# Nanobody variants against a YolD-like protein

The target is a YolD-like protein from Alicyclobacillus.

Target sequence: MAKKKQQTAVEDPESRINGLTEAEWHEISVLIGEAIEAETPVRITLKSKLGDKVLEGVPFVKDSRLYLRSEEGSTVQVPLERMAKVEEAVRY

Starting nanobody, numbered sequentially rather than by an antibody scheme: QLQLVESGGGLVQAGGSMRLSCAASGSISGYYMGWHRQAPGKQRELVAAISDFIEAYDDSVKGRFTISRDNTKNTVYLQMNSLKVEDTAVYYCARYDSSAKRFGYWGQGTQVTVSS

A model of the two together, with the target as the first chain:
């Protein structure tokens, strides 16, 4: 006898935000959170019509917005709506 | 056993604002939380998600909706501004299940109806 196991959330089609799945956004959030705590730089790839742009810096959060701080001390707000990829920054 | 309870839904005119709340029965600190919605005849879709560090939004709500959290109250919020008739749906709060790699813990939902 089959029992009703209504795990309806697991049967929904996979939603995407900016072309990224729920799991990809979770992985991005983990990587950013680790970099914030370690004060280590990340490399963020942004979608653009003219090709991808890359931002690098140490992430921090202020007023519920994500920023990157360069080694020179300048800051830039990350446009989350354009985020396609986040990686640890490569060091030599 | 985690329980999520949404509140704050109701009827609002187009162009108006509404704030939804999601009270969790346990700690949400360190968890990825989200708001989904399901309109009649449509599939449930992720509207916004938030970790302790970042937030993400569906294109249809960017600039109009803001997700936020208060870990001390175990509560997630959705501030909805400039509401449109197409925002009419049942809104669900959810917690991400990292082992299943999807949202896996759901509230009962709260109805939001936007009239023109």
């Amino acid at each position: 006898m089959a029992k009703k196991k209504q795990q309806t959330a697991v049967e929904d089609p996979e939603s995407r935000i900016n072309g990224l799945t729920e799991a990809e956004w979770h992985e991005i959030s983990v990587l950013i959170g680790e970099a914030i705590e370690a004060e280590t730089p990340v490399r963020i790839t942004l979608k653009s019509k003219l090709g991808d742009k890359v931002l690098e810096g140490v992430p921090f959060v202020k007023d519920s917005r994500l920023y990157l701080r360069s080694e020179e001390g300048s800051t830039v707000q990350v446009p989350l709506e354009r985020m396609a990829k986040v990686e640890e920054a490569v060091r030599y | 056993q985690l329980q999520l309870v949404e509140s704050g839904g109701g009827l609002v005119q187009a162009g108006g604002s509404m704030r939804l709340s999601c009270a969790a029965s346990g700690s949400i600190s360190g968890y990825y939380m989200g708001w989904h919605r399901q309109a009649p005849g449509k599939q449930r879709e992720l509207v916004a998600a938030i970790s302790d560090f970042i937030e993400a939004y569906d294109d249809s709500v960017k600039g109009r909706f803001t997700i936020s959290r208060d870990n001390t109250k175990n509560t997630v919020y959705l501030q909805m501004n400039s509401l449109k008739v197409e925002d009419t749906a049942v809104y669900y709060c959810a917690r991400y299940d990292s082992s299943a790699k999807r949202f896996g813990y759901w509230g009962q939902g709260t109805q939001v109806t936007v009239s023109s």

All structures and binding changes described here are computed predictions, not laboratory measurements.

## 1. Serine 51 to threonine

The starting nanobody is the first baseline. Its CDR2 residue Ser51, which only grazes target Ser29, becomes threonine. Predicted binding to the target is reduced after this mutation. The variant cannot be placed reliably on the target, so there are no contacts to explain the cost of the added methyl group.

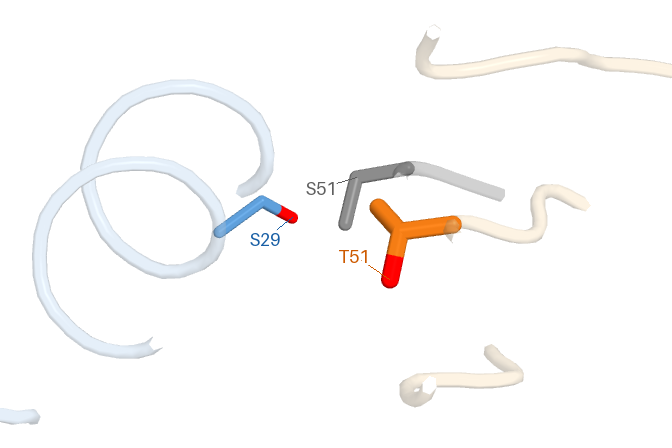
Serine 51 (gray) to threonine (orange), with target Ser29 in blue. Here and below, any dashes link polar atoms that lie close in one sampled model; some don't hold up in repeat predictions, and the text doesn't count them.

## 2. Serine 51 to aspartate

The same serine, at the edge of target Ser29, becomes aspartate. Our calculations indicate that this mutation disfavors complex formation. No dependable pose emerges, leaving it unclear whether charge, size or loss of the hydroxyl matters.

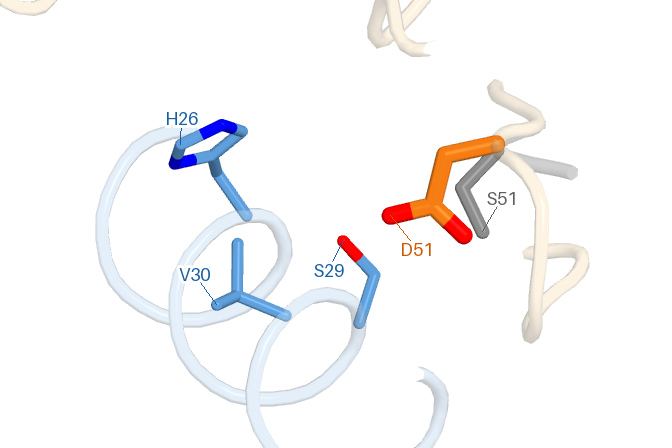
Serine 51 to aspartate, laid onto the baseline's pose beside target His26, Ser29 and Val30.

## 3. Tyrosine 57 to aspartate

Tyr57 in CDR2, in faint contact with target Ile17 and Asn18, becomes aspartate. The variant underperforms the baseline in predicted binding. Its position on the target is uncertain. Since the tyrosine makes so little contact, its ring may instead support the nanobody's own structure.

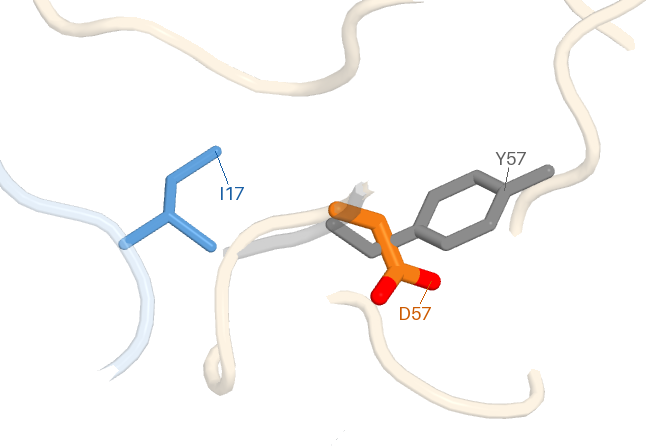
Tyrosine 57 to aspartate, with target Ile17.

## 4. Isoleucine 54 to leucine

Leucine replaces Ile54, a CDR2 residue nestled against target Trp25, Ile28, Ser29, Ile32 and Leu66. Modelled binding is essentially unchanged, and the baseline keeps isoleucine. Leucine retains target Ile28, Ser29 and Ile32 but loses Trp25 and Leu66. An equally large hydrophobic side chain apparently covers enough of this patch despite its different branching.

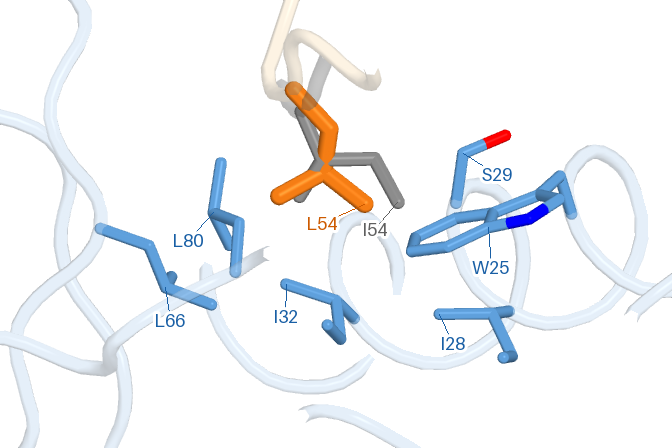
Isoleucine 54 to leucine, with target Trp25, Ile28, Ser29, Ile32, Leu66 and Leu80.

## 5. Serine 51 to leucine

Binder Ser51, which brushes target Ser29, becomes the larger, nonpolar leucine. The calculations indicate that this mutation works against complex formation. They give no trustworthy arrangement of the two proteins from which to read a cause.

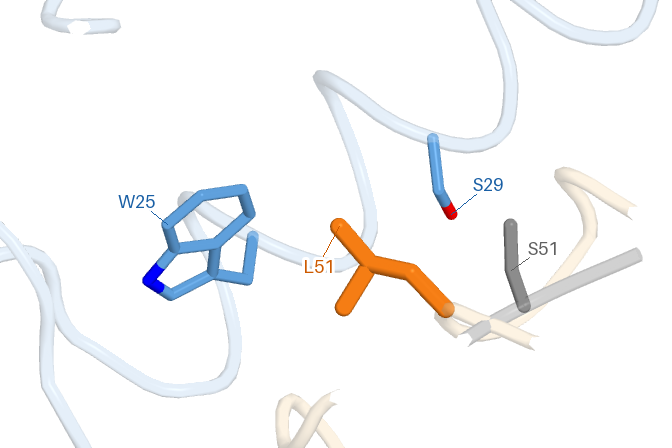
Serine 51 to leucine, with target Trp25 and Ser29.

## 6. Tyrosine 32 to histidine

Tyr32 in CDR1, resting against target Trp25 and His26, becomes histidine. This variant far outperforms the baseline in predicted binding and becomes the new baseline.

His32 keeps those contacts, adds target Ser29 and forms a hydrogen bond to target His26. Elsewhere, binder His36 gains a hydrogen bond to target Glu22, binder Ala49 meets target Trp25, and binder Phe53 reaches target Val61. The smaller ring, with its hydrogen-bonding nitrogens, probably lets the nanobody settle closer to the target helix.

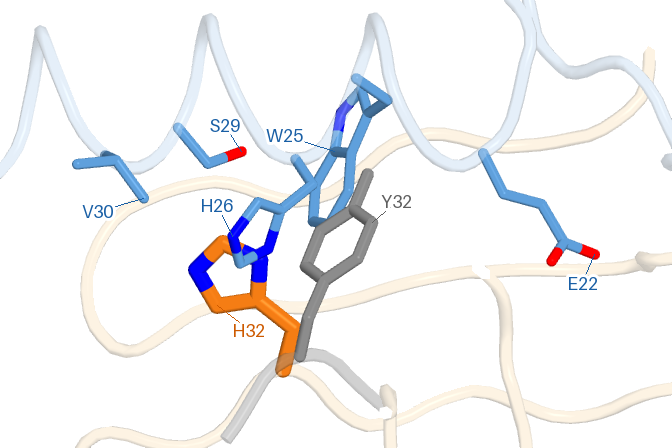
Tyrosine 32 to histidine, with target Glu22, Trp25, His26, Ser29 and Val30.

## 7. Alanine 56 to valine

Ala56 in CDR2, whose methyl group lies against target Ile17 and Trp25, becomes valine. Predicted binding after this mutation is sharply reduced. No reliable pose is found; one possibility is that the branched side chain overfills a space suited to alanine.

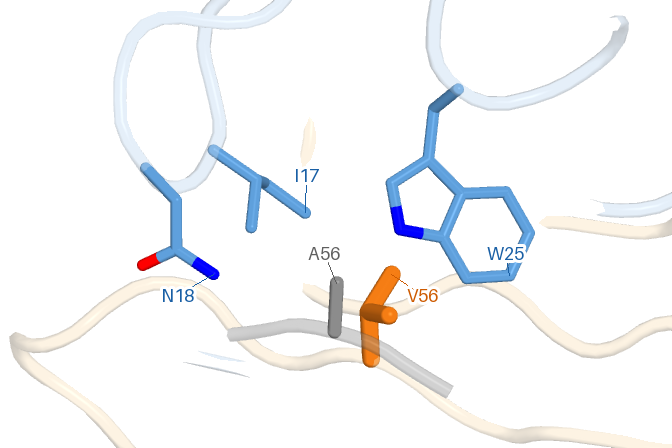
Alanine 56 to valine, with target Ile17, Asn18 and Trp25.

## 8. Serine 51 to arginine

Binder Ser51, now in marginal contact with target Trp25 and Ser29, becomes arginine. Our calculations indicate that this strongly disfavors complex formation. A long, charged side chain may be hard to accommodate here, but without a credible pose the cause stays open.

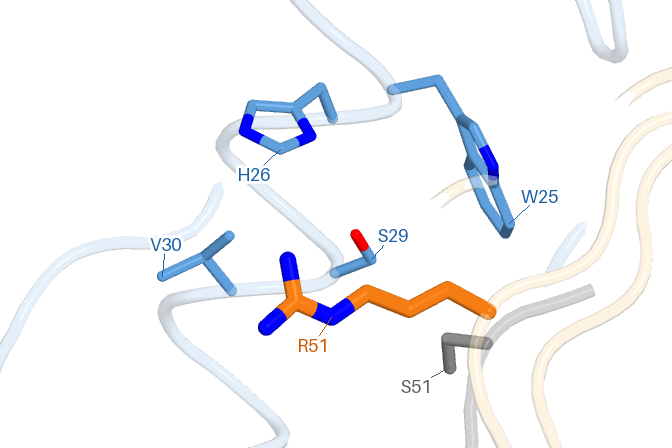
Serine 51 to arginine, with target Trp25, His26, Ser29 and Val30.

## 9. Alanine 49 to leucine

Ala49 in CDR2, which sits against target Trp25, becomes leucine. The variant's modelled binding falls far below the baseline's.

Leucine touches target Ile17 as well as Trp25. However, binder His32 loses its hydrogen bond to target His26, binder Ile54 leaves target Leu66, and binder Ala56 leaves target Ile17. The extra bulk seems to wedge the surfaces apart, so a local gain costs contacts elsewhere.

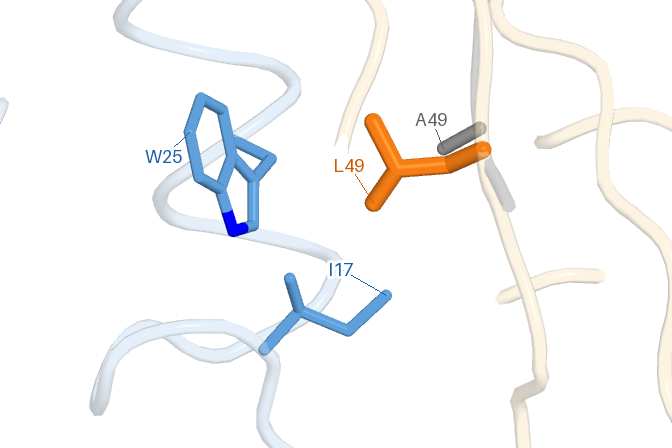
Alanine 49 to leucine, with target Ile17 and Trp25.

## 10. Phenylalanine 53 to valine

Phe53 in CDR2, covering target Gly33, Ile36 and Val61, becomes valine. Binding is predicted to weaken. Valine keeps target Gly33 and Ile36 but falls short of Val61. Binder Ser51 now rests on target Trp25, while binder Ile54 loses target Leu66. Glycine leaves an open patch on a helix, which a broad ring probably covers better than a short branch.

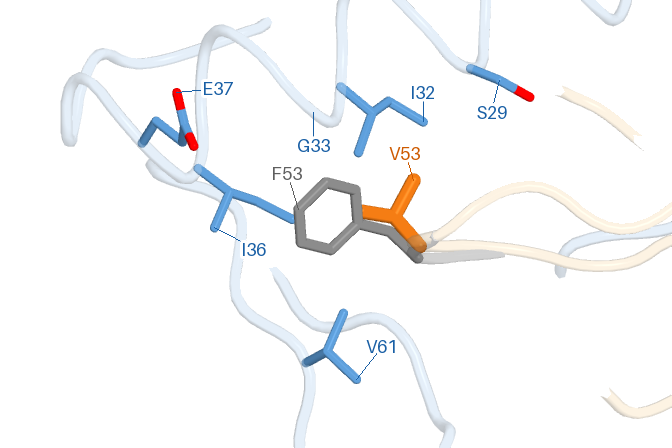
Phenylalanine 53 to valine, with target residues including Gly33, Ile36 and Val61.

## 11. Serine 51 to alanine

Alanine replaces binder Ser51, removing the hydroxyl from a residue that skims target Trp25 and Ser29. The calculations indicate that this strongly disfavors complex formation.

Ala51 lies against target Trp25, and the contacts do not explain the drop. Since smaller and larger replacements both fare worse, crowding alone is an insufficient explanation. Serine's compact, polar side chain may help shape CDR2.

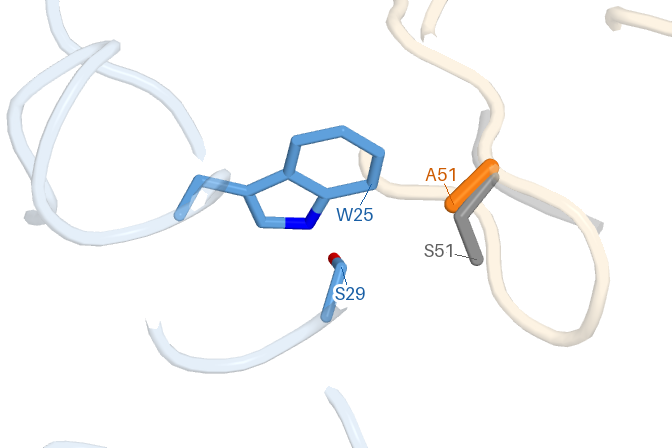
Serine 51 to alanine, with target Trp25 and Ser29.

## 12. Phenylalanine 53 to tyrosine

Binder Phe53, lying across target Gly33, Ile36 and Val61, becomes tyrosine. The variant outperforms the baseline in predicted binding, and Tyr53 is carried forward alongside His32.

The ring keeps its partners, and the residue now also touches and hydrogen-bonds to target Glu37. The benefit likely comes from offering a hydroxyl to the nearby carboxylate while preserving the aromatic packing.

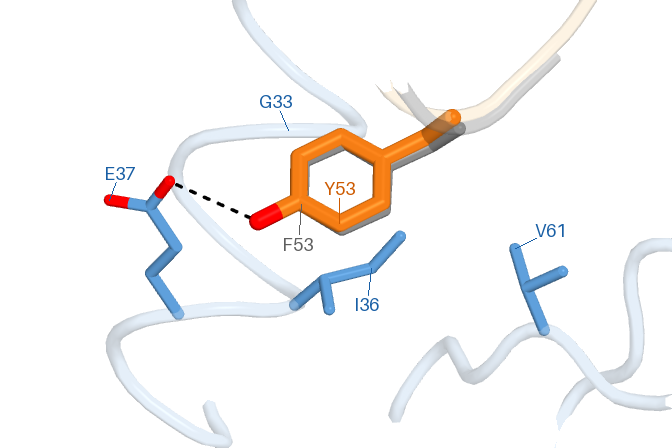
Phenylalanine 53 to tyrosine, with target Gly33, Ile36, Glu37 and Val61.

## 13. Glutamate 55 to serine

Glu55 in CDR2, only loosely in touch with target Trp25, Ser64 and Leu80, becomes serine. Predicted binding is about the same, and glutamate stays in the baseline. Serine still brushes target Trp25 and Leu80, suggesting that neither the charge nor the length of glutamate contributes much.

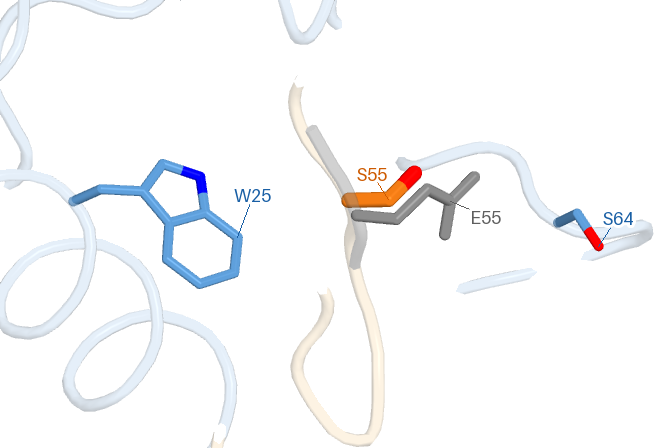
Glutamate 55 to serine, with target Trp25 and Ser64.

## 14. Histidine 32 to phenylalanine

Phenylalanine replaces binder His32, which contacts target Trp25, His26 and Ser29 and hydrogen-bonds to His26. Our calculations indicate that the mutation disfavors complex formation.

Phe32 stays against target Trp25 and His26 but loses Ser29 and the hydrogen bond. Binder His36 and Tyr53 lose their hydrogen bonds to target Glu22 and Glu37, respectively, and binder Ala49 leaves target Trp25. In exchange, binder Ser51 hydrogen-bonds to target Ser29, binder Tyr53 meets target Ile32, and binder Arg102 forms a salt bridge with target Asp12. Like tyrosine, phenylalanine seems to seat the nanobody less well than the smaller, polar histidine ring.

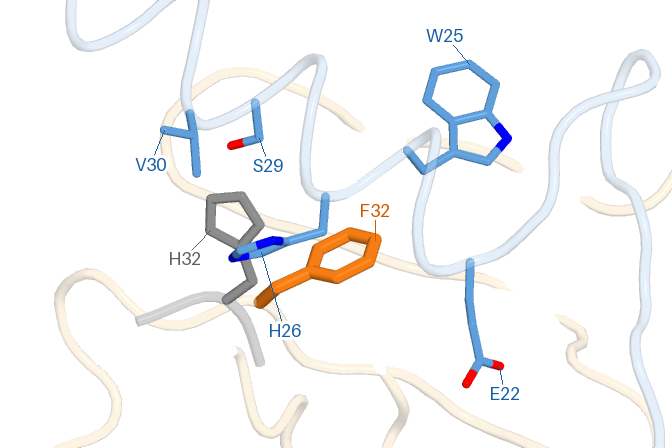
Histidine 32 to phenylalanine, with target Glu22, Trp25, His26, Ser29 and Val30.

## 15. Alanine 56 to valine

Binder Ala56, against target Ile17 and Trp25, becomes valine, this time with Tyr53 present. The variant underperforms the baseline in computed binding. Valine keeps alanine's partners, but binder His32 and Ala49 lose target Trp25, and binder Ile54 loses target Leu66. This suggests that the added bulk pushes neighboring residues off the target.

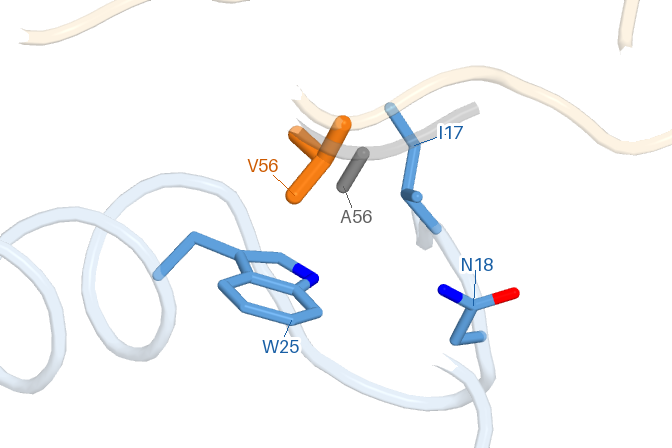
Alanine 56 to valine, with target Ile17, Asn18 and Trp25.

## 16. Serine 51 to leucine

With His32 and Tyr53 in place, leucine replaces binder Ser51, which lightly touches target Trp25 and Ser29. Predicted binding is greatly reduced.

Leucine presses against target Ser29 and Val30, while binder His32, Ala49 and Ile54 lose target Ser29, Trp25 and Leu80, respectively. Replacing serine may alter how CDR2 sits on the helix, which would also fit the alanine result.

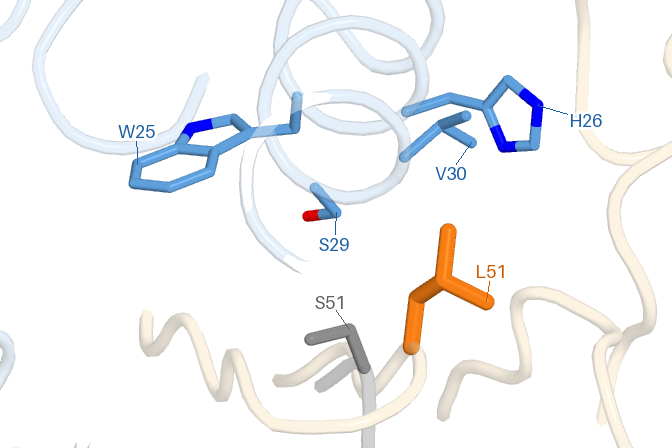
Serine 51 to leucine, with target Trp25, His26, Ser29 and Val30.

## 17. Alanine 100 to threonine

Ala100 in CDR3, which has no consistent contact with the target, becomes threonine. The calculations indicate a roughly neutral effect on complex formation, and alanine is retained. Threonine finds no lasting partner either, which probably explains the tolerance. The hydrogen bond from binder His36 to target Glu22 disappears without an evident cost.

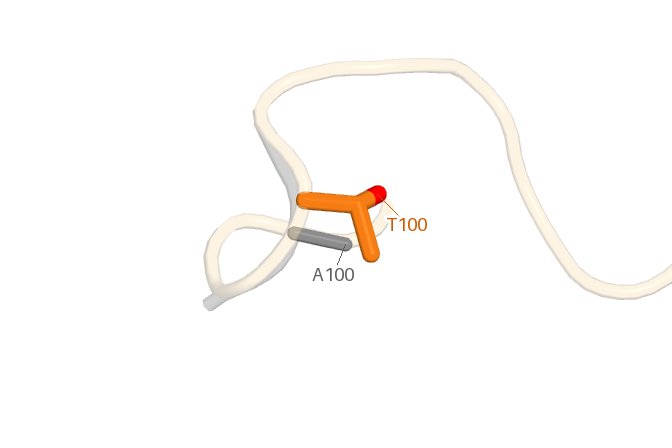
Alanine 100 to threonine, with no target residue close enough to draw.

## The best design and what the target wants

The best design is variant 12, combining tyrosine 32 to histidine with phenylalanine 53 to tyrosine. Its predicted binding is far better than the starting nanobody's, and its interface is modelled with confidence.

Final sequence: QLQLVESGGGLVQAGGSMRLSCAASGSISGYHMGWHRQAPGKQRELVAAISDYIEAYDDSVKGRFTISRDNTKNTVYLQMNSLKVEDTAVYYCARYDSSAKRFGYWGQGTQVTVSS

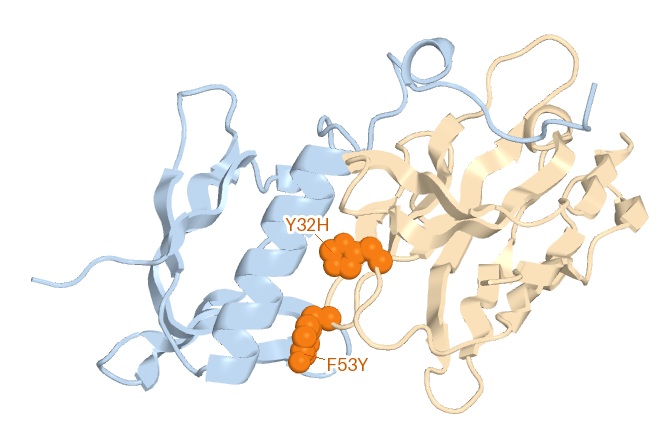
The final complex, with the target pale blue, the binder pale orange and the mutated side chains His32 and Tyr53 as orange spheres.

The predictions favor a close fit along the target's helical surface from Glu22 to Glu37. At binder position 32 they prefer histidine, which hydrogen-bonds to target His26, over larger aromatic rings. At position 53 they prefer tyrosine, which covers target Gly33, Ile36 and Val61 and bonds to Glu37. Position 54 accepts either hydrophobic residue tested, isoleucine or leucine, while positions 49 and 56 favor small alanines against target Trp25.

Other contacts in the final model are untested by mutation. In CDR3, Tyr96 rests on target Glu22, Ala23 and His26, and Phe103 makes a backbone hydrogen bond with target Glu22. In the framework, His36 and Lys62 hydrogen-bond to target Glu22 and Asn18, respectively, while Leu46 touches target Ile17 and makes a backbone hydrogen bond with target Ser15.

The predictions argue against enlarging binder Ala49 or Ala56, shrinking position 53 to valine, or putting aspartate at 57. They also favor keeping binder Ser51, where every replacement tried fares worse despite serine's slight contact with the target. Binder positions 55 and 100 tolerate the mutations tested but show no predicted gain.